Mutational analysis of a nanobody designed against a DUF4279 domain-containing protein

Target, a DUF4279 domain-containing protein from Betaproteobacteria: MSYIYSVRILIKHPFLRVEEITENMGVEPNFSWNFNDEGKIETMWSLVTWTERERFFFREIGMVVNWLEERSTFIKEINARGGSLMLIVQLSGEENIGDELSSKTMIRVAELGASIGVEVFPNLQRHD

Starting nanobody (VHH): EVQLVESGGGLVQAGGSLRLSCVASGIKSKIVFMAWYRQPPGNERDWVATILDEDTDYADSVKGRFTVSRDNAKNTLYLQMNSLEPEDTATYYCWDKFRRIWGQGTLVTVSS

Structure prediction before any mutation:
């Protein structure tokens, strides 16, 4: 059976610009806009990672948290200035699937000032 | 357009070593979040190793024998494979996790 899931790193901010977020994160986003772009009231910066053939959809959260911790000063500043960072696990919802997020990892996410979300996309399918 | 091309596969005796390369072309930024997978003959693709910046993770079957690394100046991902076993015979693929792109694969055959 083939499984696919994604993890979305979502930053929202009332006034930091995409260019500044990108410089601090060290990687280009998949989707982004700046506040005041076409009526946008806040900046959005979104980066998605994809995992195939893995049922344990929290498996990579630990690595992502390690990566974010190297940027912890910046992430805490995002929160302090009214922004947010969310890690969103994106699932298809087509099968009975479950995973565990360890208490140790939950503490690390909270210490970053980040949150964890889950999105379910019925009919999320691999494009071949 | 971004493309990944693996190389370095071949025939090697059990106990031997091999180094695979995955060269990324058409990239305007660095390779950051990458993985190696392998597909044994007649089987599904299995995860081998993942690298995010300097952090690495490995499948239990290859821990201590395989090492993933990268050279950002060359946009190249490497897989150093030591103490090879016949069970390591597979087509090896690199995977860019942010860009959702597979390479074409390189065949590794480990003879007993």
């Amino acid at each position: 059976m083939s499984y696919i899931y994604s993890v979305r790193i979502l930053i929202k901010h009332p006034f930091l610009r995409v260019e500044e977020i990108t410089e601090n994160m060290g990687v280009e986003p998949n989707f982004s806009w700046n506040f005041n772009d076409e009526g946008k009231i806040e900046t959005m910066w979104s980066l998605v990672t994809w995992t195939e053939r893995e049922r344990f959809f929290f498996r990579e959260i630990g690595m992502v948290v390690n990566w974010l911790e190297e940027r912890s000063t910046f992430i805490k500043e995002i929160n302090a200035r009214g922004g947010s960072l969310m890690l969103i696990v994106q699932l298809s919802g087509e099968e009975n699937i479950g995973d565990e997020l360890s208490s140790k990892t939950m503490i690390r996410v909270a210490e970053l000032g980040a949150s964890i979300g889950v999105e379910v996309f019925p009919n999320l399918q691999r494009h071949d | 357009e971004v493309q990944l091309v693996e190389s370095g596969g071949g025939l090697v005796q059990a106990g031997g070593s091999l180094r695979l390369s995955c060269v990324a072309s058409g990239i305007k930024s660095k390779i950051v979040f990458m993985a190696w997978y392998r597909q044994p003959p007649g089987n599904e693709r299995d995860w081998v190793a993942t690298i995010l910046d300097e952090d690495t993770d490995y499948a239990d079957s290859v821990k201590g024998r395989f090492t993933v690394s990268r050279d950002n100046a060359k946009n190249t991902l490497y897989l150093q494979m030591n103490s090879l076993e016949p069970e390591d015979t597979a087509t090896y693929y690199c995977w860019d996790k942010f860009r959702r792109i597979w390479g074409q694969g390189t065949l590794v055959t480990v003879s007993s």

The site comprised a target strand (L47 to E52), a helical face (R59 to R71), and neighboring residues including V27, N30 and R53. In the starting design, the nanobody's CDR3 lay along the strand, CDR2 covered the helix, and F33 of CDR1 reached both. Residues are numbered sequentially along each chain, not by an antibody scheme, and belong to the nanobody unless assigned to the target. All structures and mutational effects were computed predictions, not measurements. Each candidate was built on and compared with the current lead, initially the starting design.

Candidate 1. V32→L + R100→P changed a CDR1 residue that grazed target V27 and a CDR3 residue that packed against target W50. The predicted call was better, and the pair became the current lead. L32 made no stable contact, while P100 still rested on target W50. Elsewhere in CDR1, S29 met target V27, and K30 and I31 formed backbone hydrogen bonds with target G26. This repositioning may have helped, but the two mutations' contributions could not be separated.

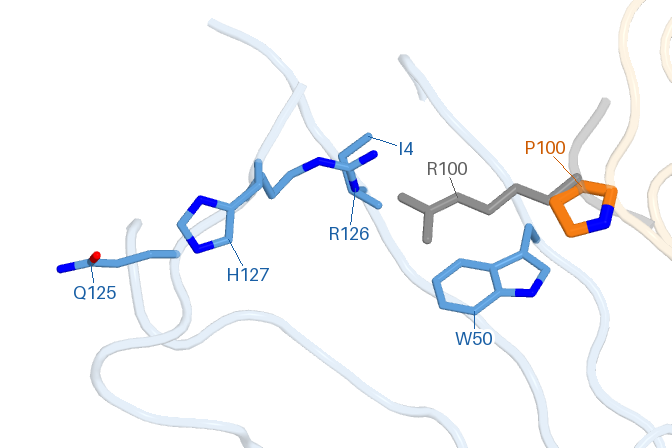
R100→P near target W50, Q125, R126 and H127, with the old side chain in gray, the new one in orange and target residues in blue. The close-ups each come from a single predicted structure, whose polar contacts are dashed; the description keeps to bonds found in a majority of the models.

Candidate 2. K97→V replaced a CDR3 lysine that hydrogen-bonded to the target's W50 backbone and T51 and formed a salt bridge with its E60. The mutation appeared detrimental to predicted binding and was dropped. Valine kept the backbone pairing and packed against target T49 and W50, but the T51 bond and salt bridge disappeared, as did the new CDR1 contacts. Nonpolar packing probably could not replace a long, charged side chain here.

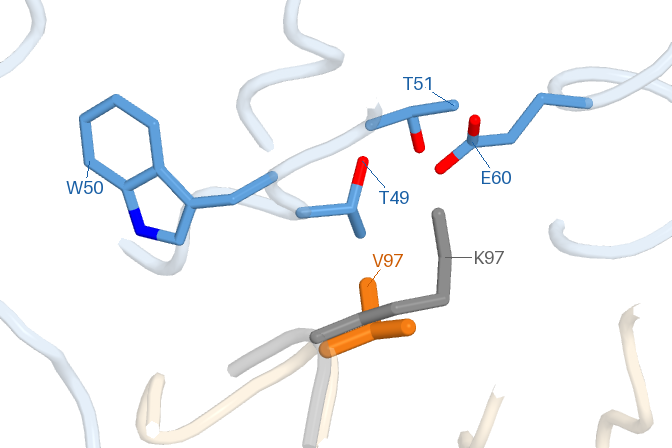
K97→V beside target T49, W50, T51 and E60.

Candidate 3. E54→K reversed the charge of a CDR2 residue with no stable target contact. Predicted binding improved, and the mutation joined the current lead. K54 also lacked a stable partner. L32 gained packing on target V27, and F33 on target L47 and W67, while the contacts of residues 29 to 31 were lost. Direct contacts did not explain the gain, although an acidic loop facing a helix that carries target E70 may have benefited from less negative charge.

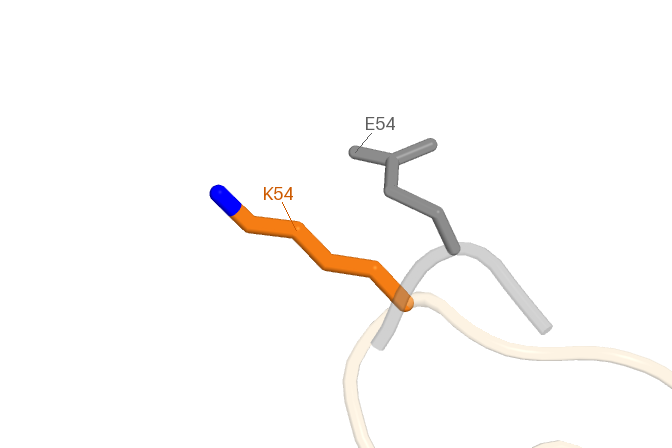
E54→K, with no target residue close enough to be drawn.

Candidate 4. L32→F + K97→Q altered the leucine on target V27 and the lysine bridging to target E60. The pair was predicted to disfavor complex formation and was not kept. F32 reached target V27 and W67, but F33 lost target L47 and W67. Q97 retained the bonds to the target's W50 backbone, lost the one to T51, and offered E60 only a neutral hydrogen bond. Loss of the charge was a plausible cause, in line with candidate 2, though it was not isolated.

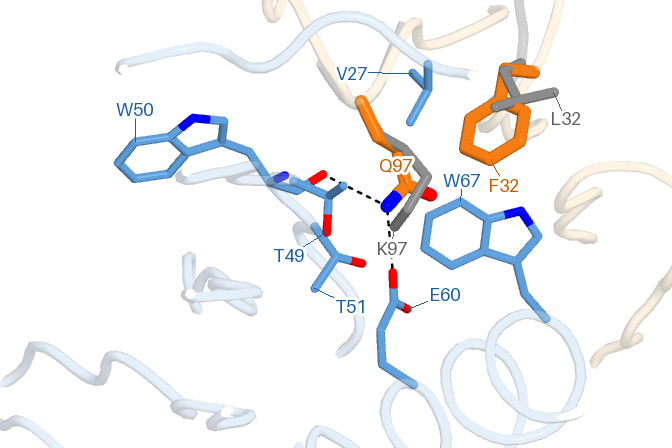
L32→F + K97→Q among target V27, T49, W50, T51, E60 and W67.

Candidate 5. D53→K + D55→K replaced two CDR2 aspartates. D53 lay against target W67, and D55 touched target M63 and hydrogen-bonded to target N66. For modelled binding, the pair was strongly detrimental, and it was discarded. The nanobody could no longer be placed reliably, so new contacts could not be assessed. Together with K54, the mutations made three consecutive lysines, which may have been too long or too positive for a helix bearing target R71.

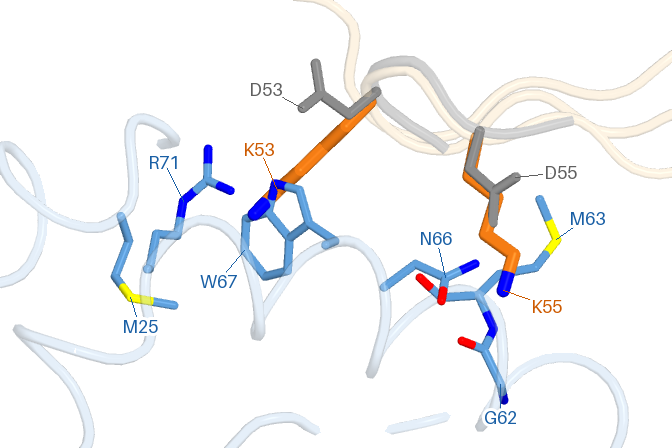
D53→K + D55→K laid onto the current lead's pose, near target M63, N66, W67 and R71.

Candidate 6. D53→L put a hydrophobic side chain in place of the aspartate on target W67. The predicted call was far worse, and the current lead stood. Again no dependable binding pose emerged, showing that a change at position 53 alone could unsettle the model. Leucine might seem a natural partner for tryptophan, but the aspartate may have shaped the loop or complemented target R71, with which it paired in the starting design.

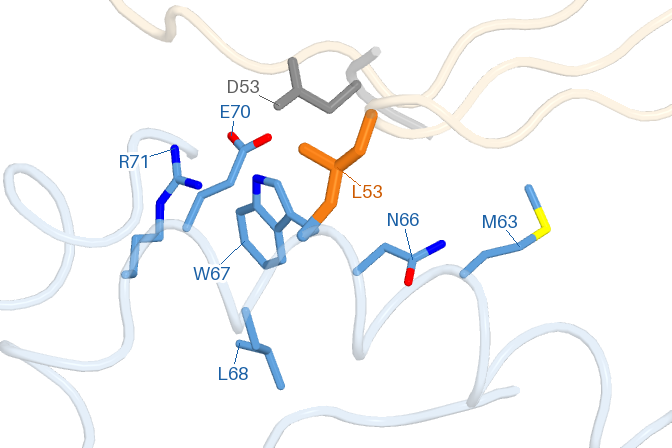
D53→L near target M63, N66, W67, E70 and R71.

Candidate 7. P100→E introduced an acid where proline packed against target W50 and H127. It appeared highly detrimental to predicted binding and was set aside. The pose shifted, leaving E100 only brushing target N30 and V48. L32 lost target V27 and F33 lost target L47 and W67, although D57 gained a salt bridge with target R53. A negative charge was probably unwelcome beside the tryptophan ring and nearby target E52.

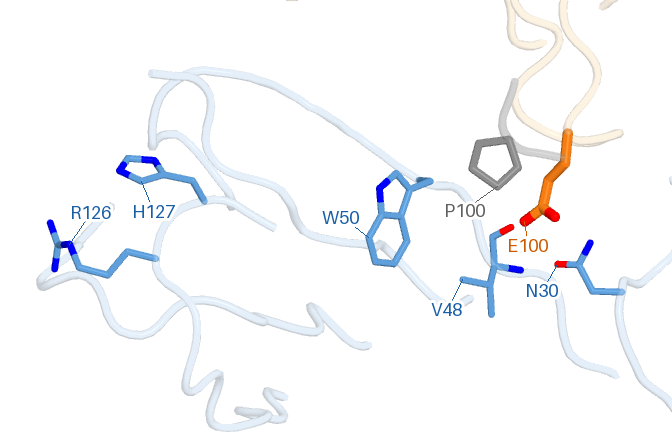
P100→E with target N30, V48, W50, R126 and H127.

Candidate 8. F98→I changed a CDR3 residue that packed on target P29, N30 and L47 and hydrogen-bonded to N30 through its backbone. Modelled binding improved, and the mutation was carried into the current lead. I98 preserved the hydrogen bond and the contact with target L47, but gave up the other packing. The reduced contact did not itself explain the result. A less bulky, non-aromatic side chain may have fitted more easily beside the target strand.

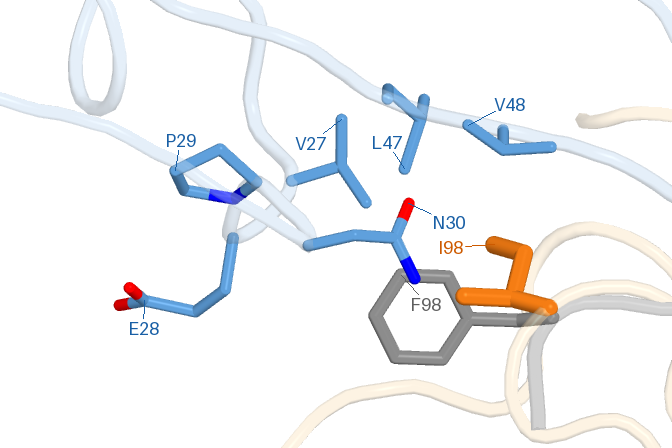
F98→I beside target V27, P29, N30, L47 and V48.

Candidate 9. Y58→L replaced a CDR2 tyrosine that only skimmed target R59. The mutation was predicted to leave complex formation essentially unaffected, and the current lead was retained. Leucine made the same marginal contact, suggesting that neither the ring nor its hydroxyl contributed much from this peripheral position.

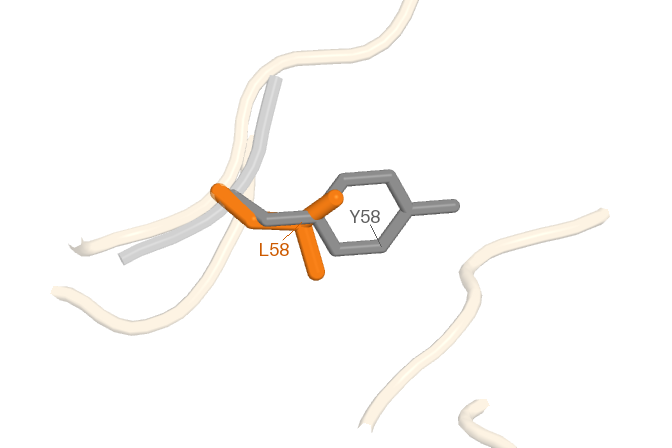
Y58→L, with no target residue within drawing range.

Candidate 10. P100→R restored the original arginine in place of the proline on target W50. For predicted binding, the reversion was neutral, and proline stayed. Arginine packed against the same tryptophan. Proline's rigidity therefore seemed unnecessary in this background, which hinted, without proving it, that V32→L had mattered more in candidate 1.

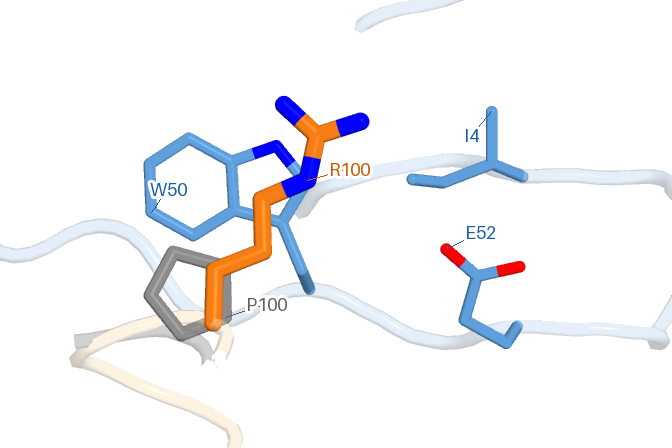
P100→R near target I4, W50 and E52.

Candidate 11. F33→T removed the CDR1 ring that packed against target L47, T49 and W67. The computed call was far worse, and the mutation was rejected. Threonine hydrogen-bonded to the backbone of target T49 and touched target W50, but no longer reached the helix. L52 also lost target E60, and W95 lost its bond to the target's W50 backbone. A small polar residue likely could not fill the hydrophobic space between strand and helix.

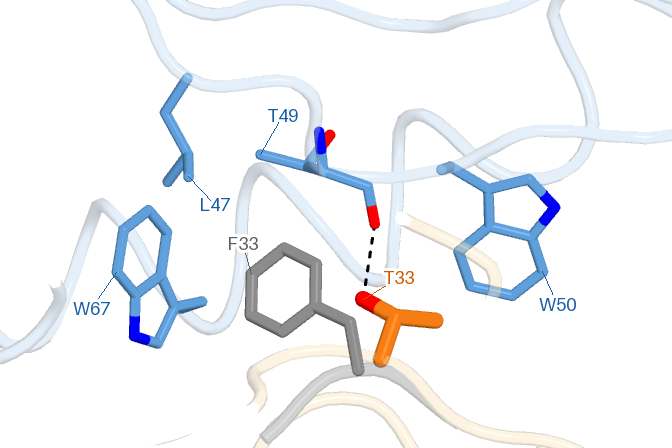
F33→T among target L47, T49, W50 and W67.

Candidate 12. D53→T + T56→F changed two CDR2 residues. D53 rested on target W67, close to the like charge of target E70, while T56 had only slight contact with target M63. The pair appeared detrimental to predicted binding and was not adopted. T53 kept the packing and hydrogen-bonded to target E70, whereas F56 remained marginal. These seemingly favorable contacts did not account for the decline, which could have come from either mutation.

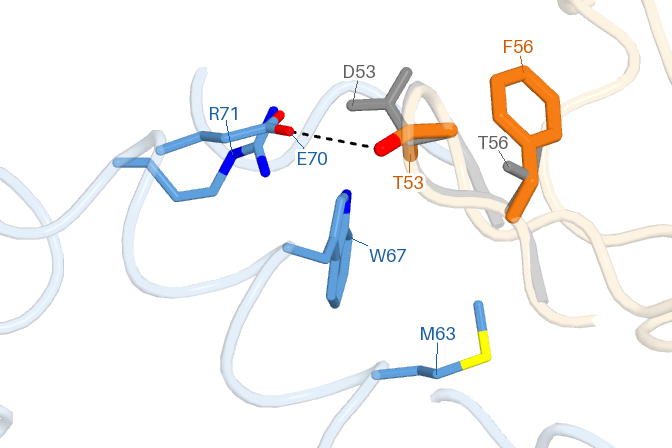
D53→T + T56→F near target M63, W67, E70 and R71.

Candidate 13. I98→M substituted a flexible side chain for the isoleucine that packed on target L47 and bonded through its backbone to target N30. Predicted binding was essentially unaffected, so isoleucine remained. Methionine kept both interactions and also reached target V27. The extra contact brought no evident benefit, suggesting that a moderately sized hydrophobic residue was sufficient.

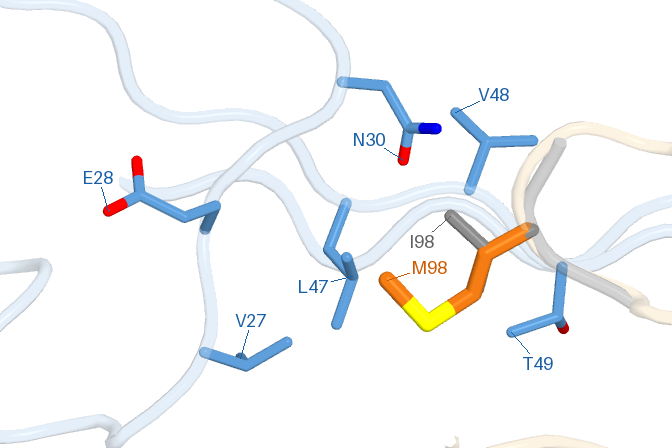
I98→M beside target V27, N30, L47, V48 and T49.

Candidate 14. P100→K placed a lysine where proline contacted target W50. In the model, it left complex formation about as favorable as before, and the current lead was unchanged. Lysine maintained the packing, although L52 lost contact with target E60. Because proline, arginine and lysine all served while glutamate did not, the position seemed to accept varied shapes but not a negative charge.

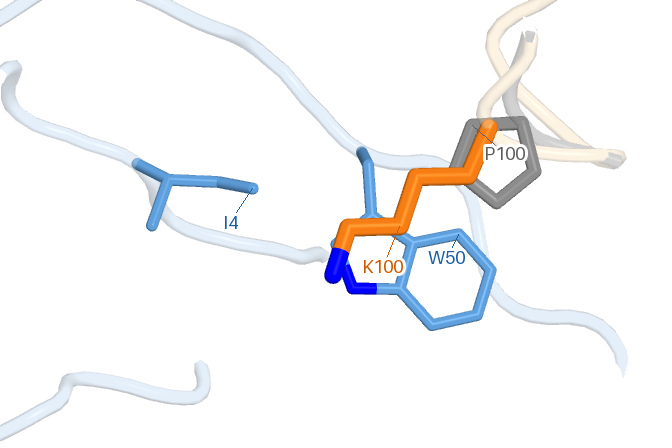
P100→K near target I4 and W50.

Candidate 15. L32→F + I98→V enlarged the residue on target V27 and shortened the one on target L47. For computed binding, the pair was neutral, and neither mutation was kept. F32 had no stable contact, I31 picked up target G26, and V98 preserved both interactions of isoleucine. Unless their effects cancelled, both mutations were tolerated, which pointed further to K97→Q as the liability in candidate 4.

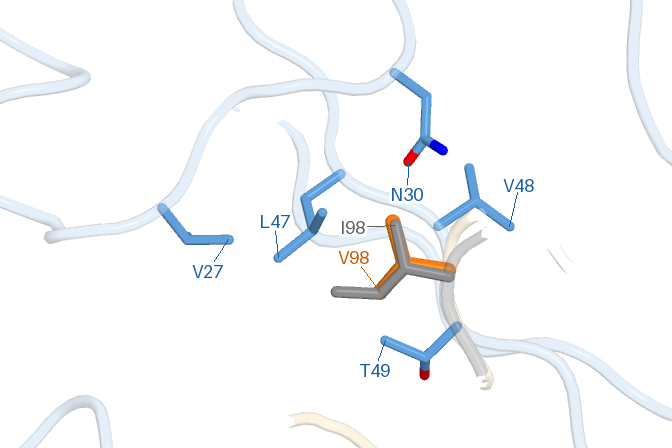
L32→F + I98→V, shown at position 98 with target V27, N30, L47, V48 and T49.

Candidate 16. F33→Y + D53→Y added a hydroxyl to the ring contacting target L47, T49 and W67, and replaced the aspartate near target W67 and E70. The predicted call was worse, and the current lead held. Y33 kept target T49 and hydrogen-bonded to target E60, but left L47 and W67. Y53 packed on target W67 and E70, while K54 lost a salt bridge it had formed with E70 in the current lead. Either the displaced ring or the disturbed CDR2 could have been responsible.

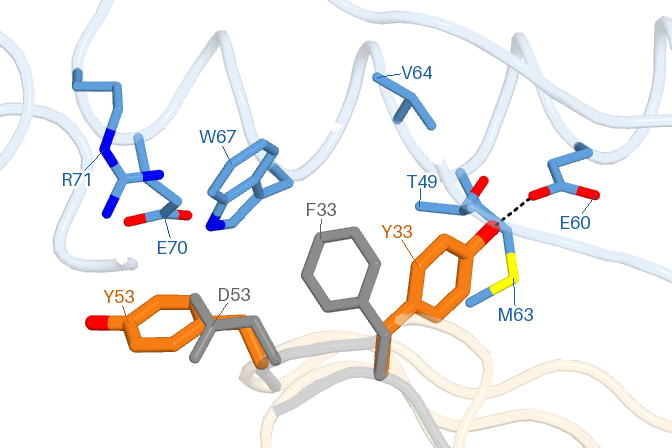
F33→Y + D53→Y among target T49, E60, M63, W67, E70 and R71.

Candidate 17. K97→G removed the side chain of the lysine that engaged target W50, T51 and E60. It appeared severely detrimental to predicted binding and was discarded. Glycine made only faint contact with target T49 and W50, and F33 lost target L47 and W67. Valine and glutamine had at least preserved the backbone pairing with the target strand, so its loss, perhaps through added flexibility, could explain the larger decline.

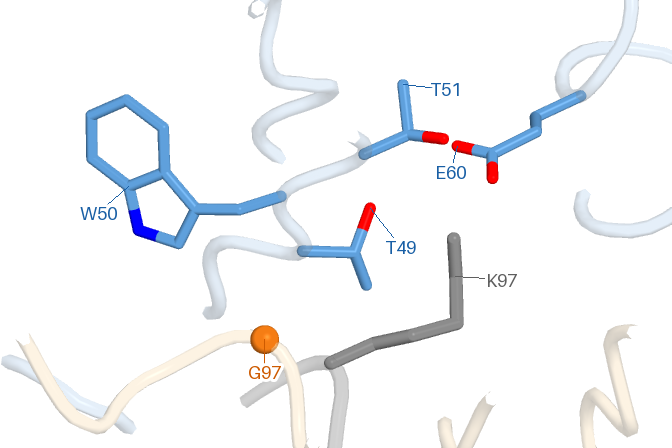
K97→G beside target T49, W50, T51 and E60.

Candidate 18. L32→I exchanged the leucine on target V27 for its isomer. Modelled binding was largely unaffected, and leucine was retained. Isoleucine made the same contact, and S29 gained one with target E28. Side-chain branching apparently mattered little at this edge of the site.

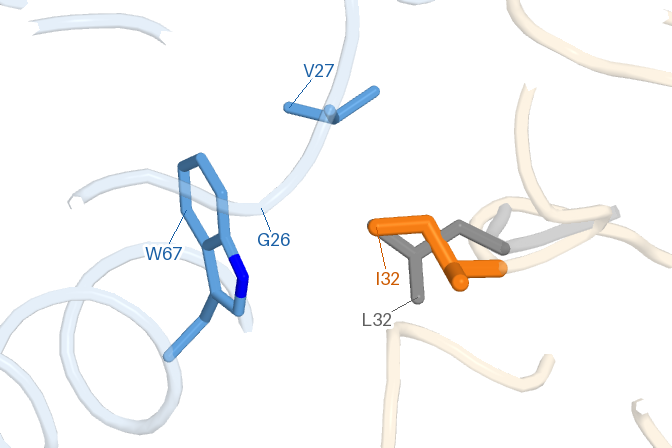
L32→I near target G26, V27 and W67.

The best design was candidate 8, carrying V32→L + E54→K + F98→I + R100→P. Its predicted binding was far better than that of the starting design, and its interface was modelled with confidence.

Final sequence: EVQLVESGGGLVQAGGSLRLSCVASGIKSKILFMAWYRQPPGNERDWVATILDKDTDYADSVKGRFTVSRDNAKNTLYLQMNSLEPEDTATYYCWDKIRPIWGQGTLVTVSS

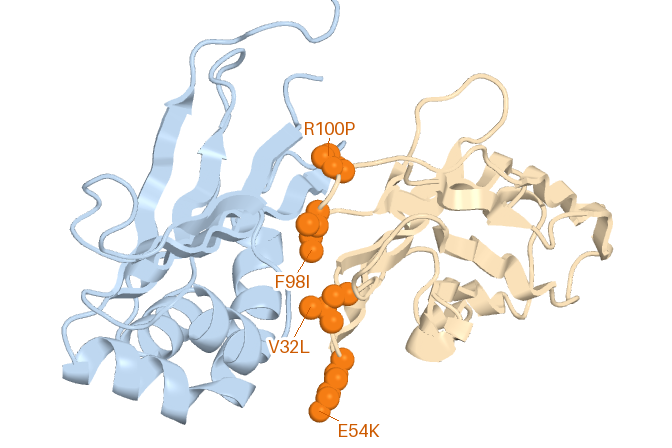
The final complex, with the target in pale blue, the nanobody in pale orange and side chains differing from the start as orange spheres.

Overall, the predictions favored a binder that engaged both strand and helix. Along the strand, they favored lysine at 97, pairing with the target's W50 backbone and reaching its T51 and E60, and phenylalanine at 33, spanning target L47, T49 and W67. On the helix, they favored aspartate at 53, despite nearby target E70, and lysine over glutamate at 54. Further contacts came from L52 and D55 around target M63, Y37, W95 and W102 around target E52, and salt bridges from E44 and D57 to target R53 and R59, though none of these was tested by a single mutation.

Position 98 was best served by a medium-sized, non-aromatic hydrophobic residue on target L47. Position 100 accepted proline, arginine or lysine on target W50, position 32 accepted leucine or isoleucine, and position 58 tolerated leucine. The predictions argued against a short or uncharged residue at 97, a small polar one at 33, an acid at 100, and replacing D53, most clearly with leucine.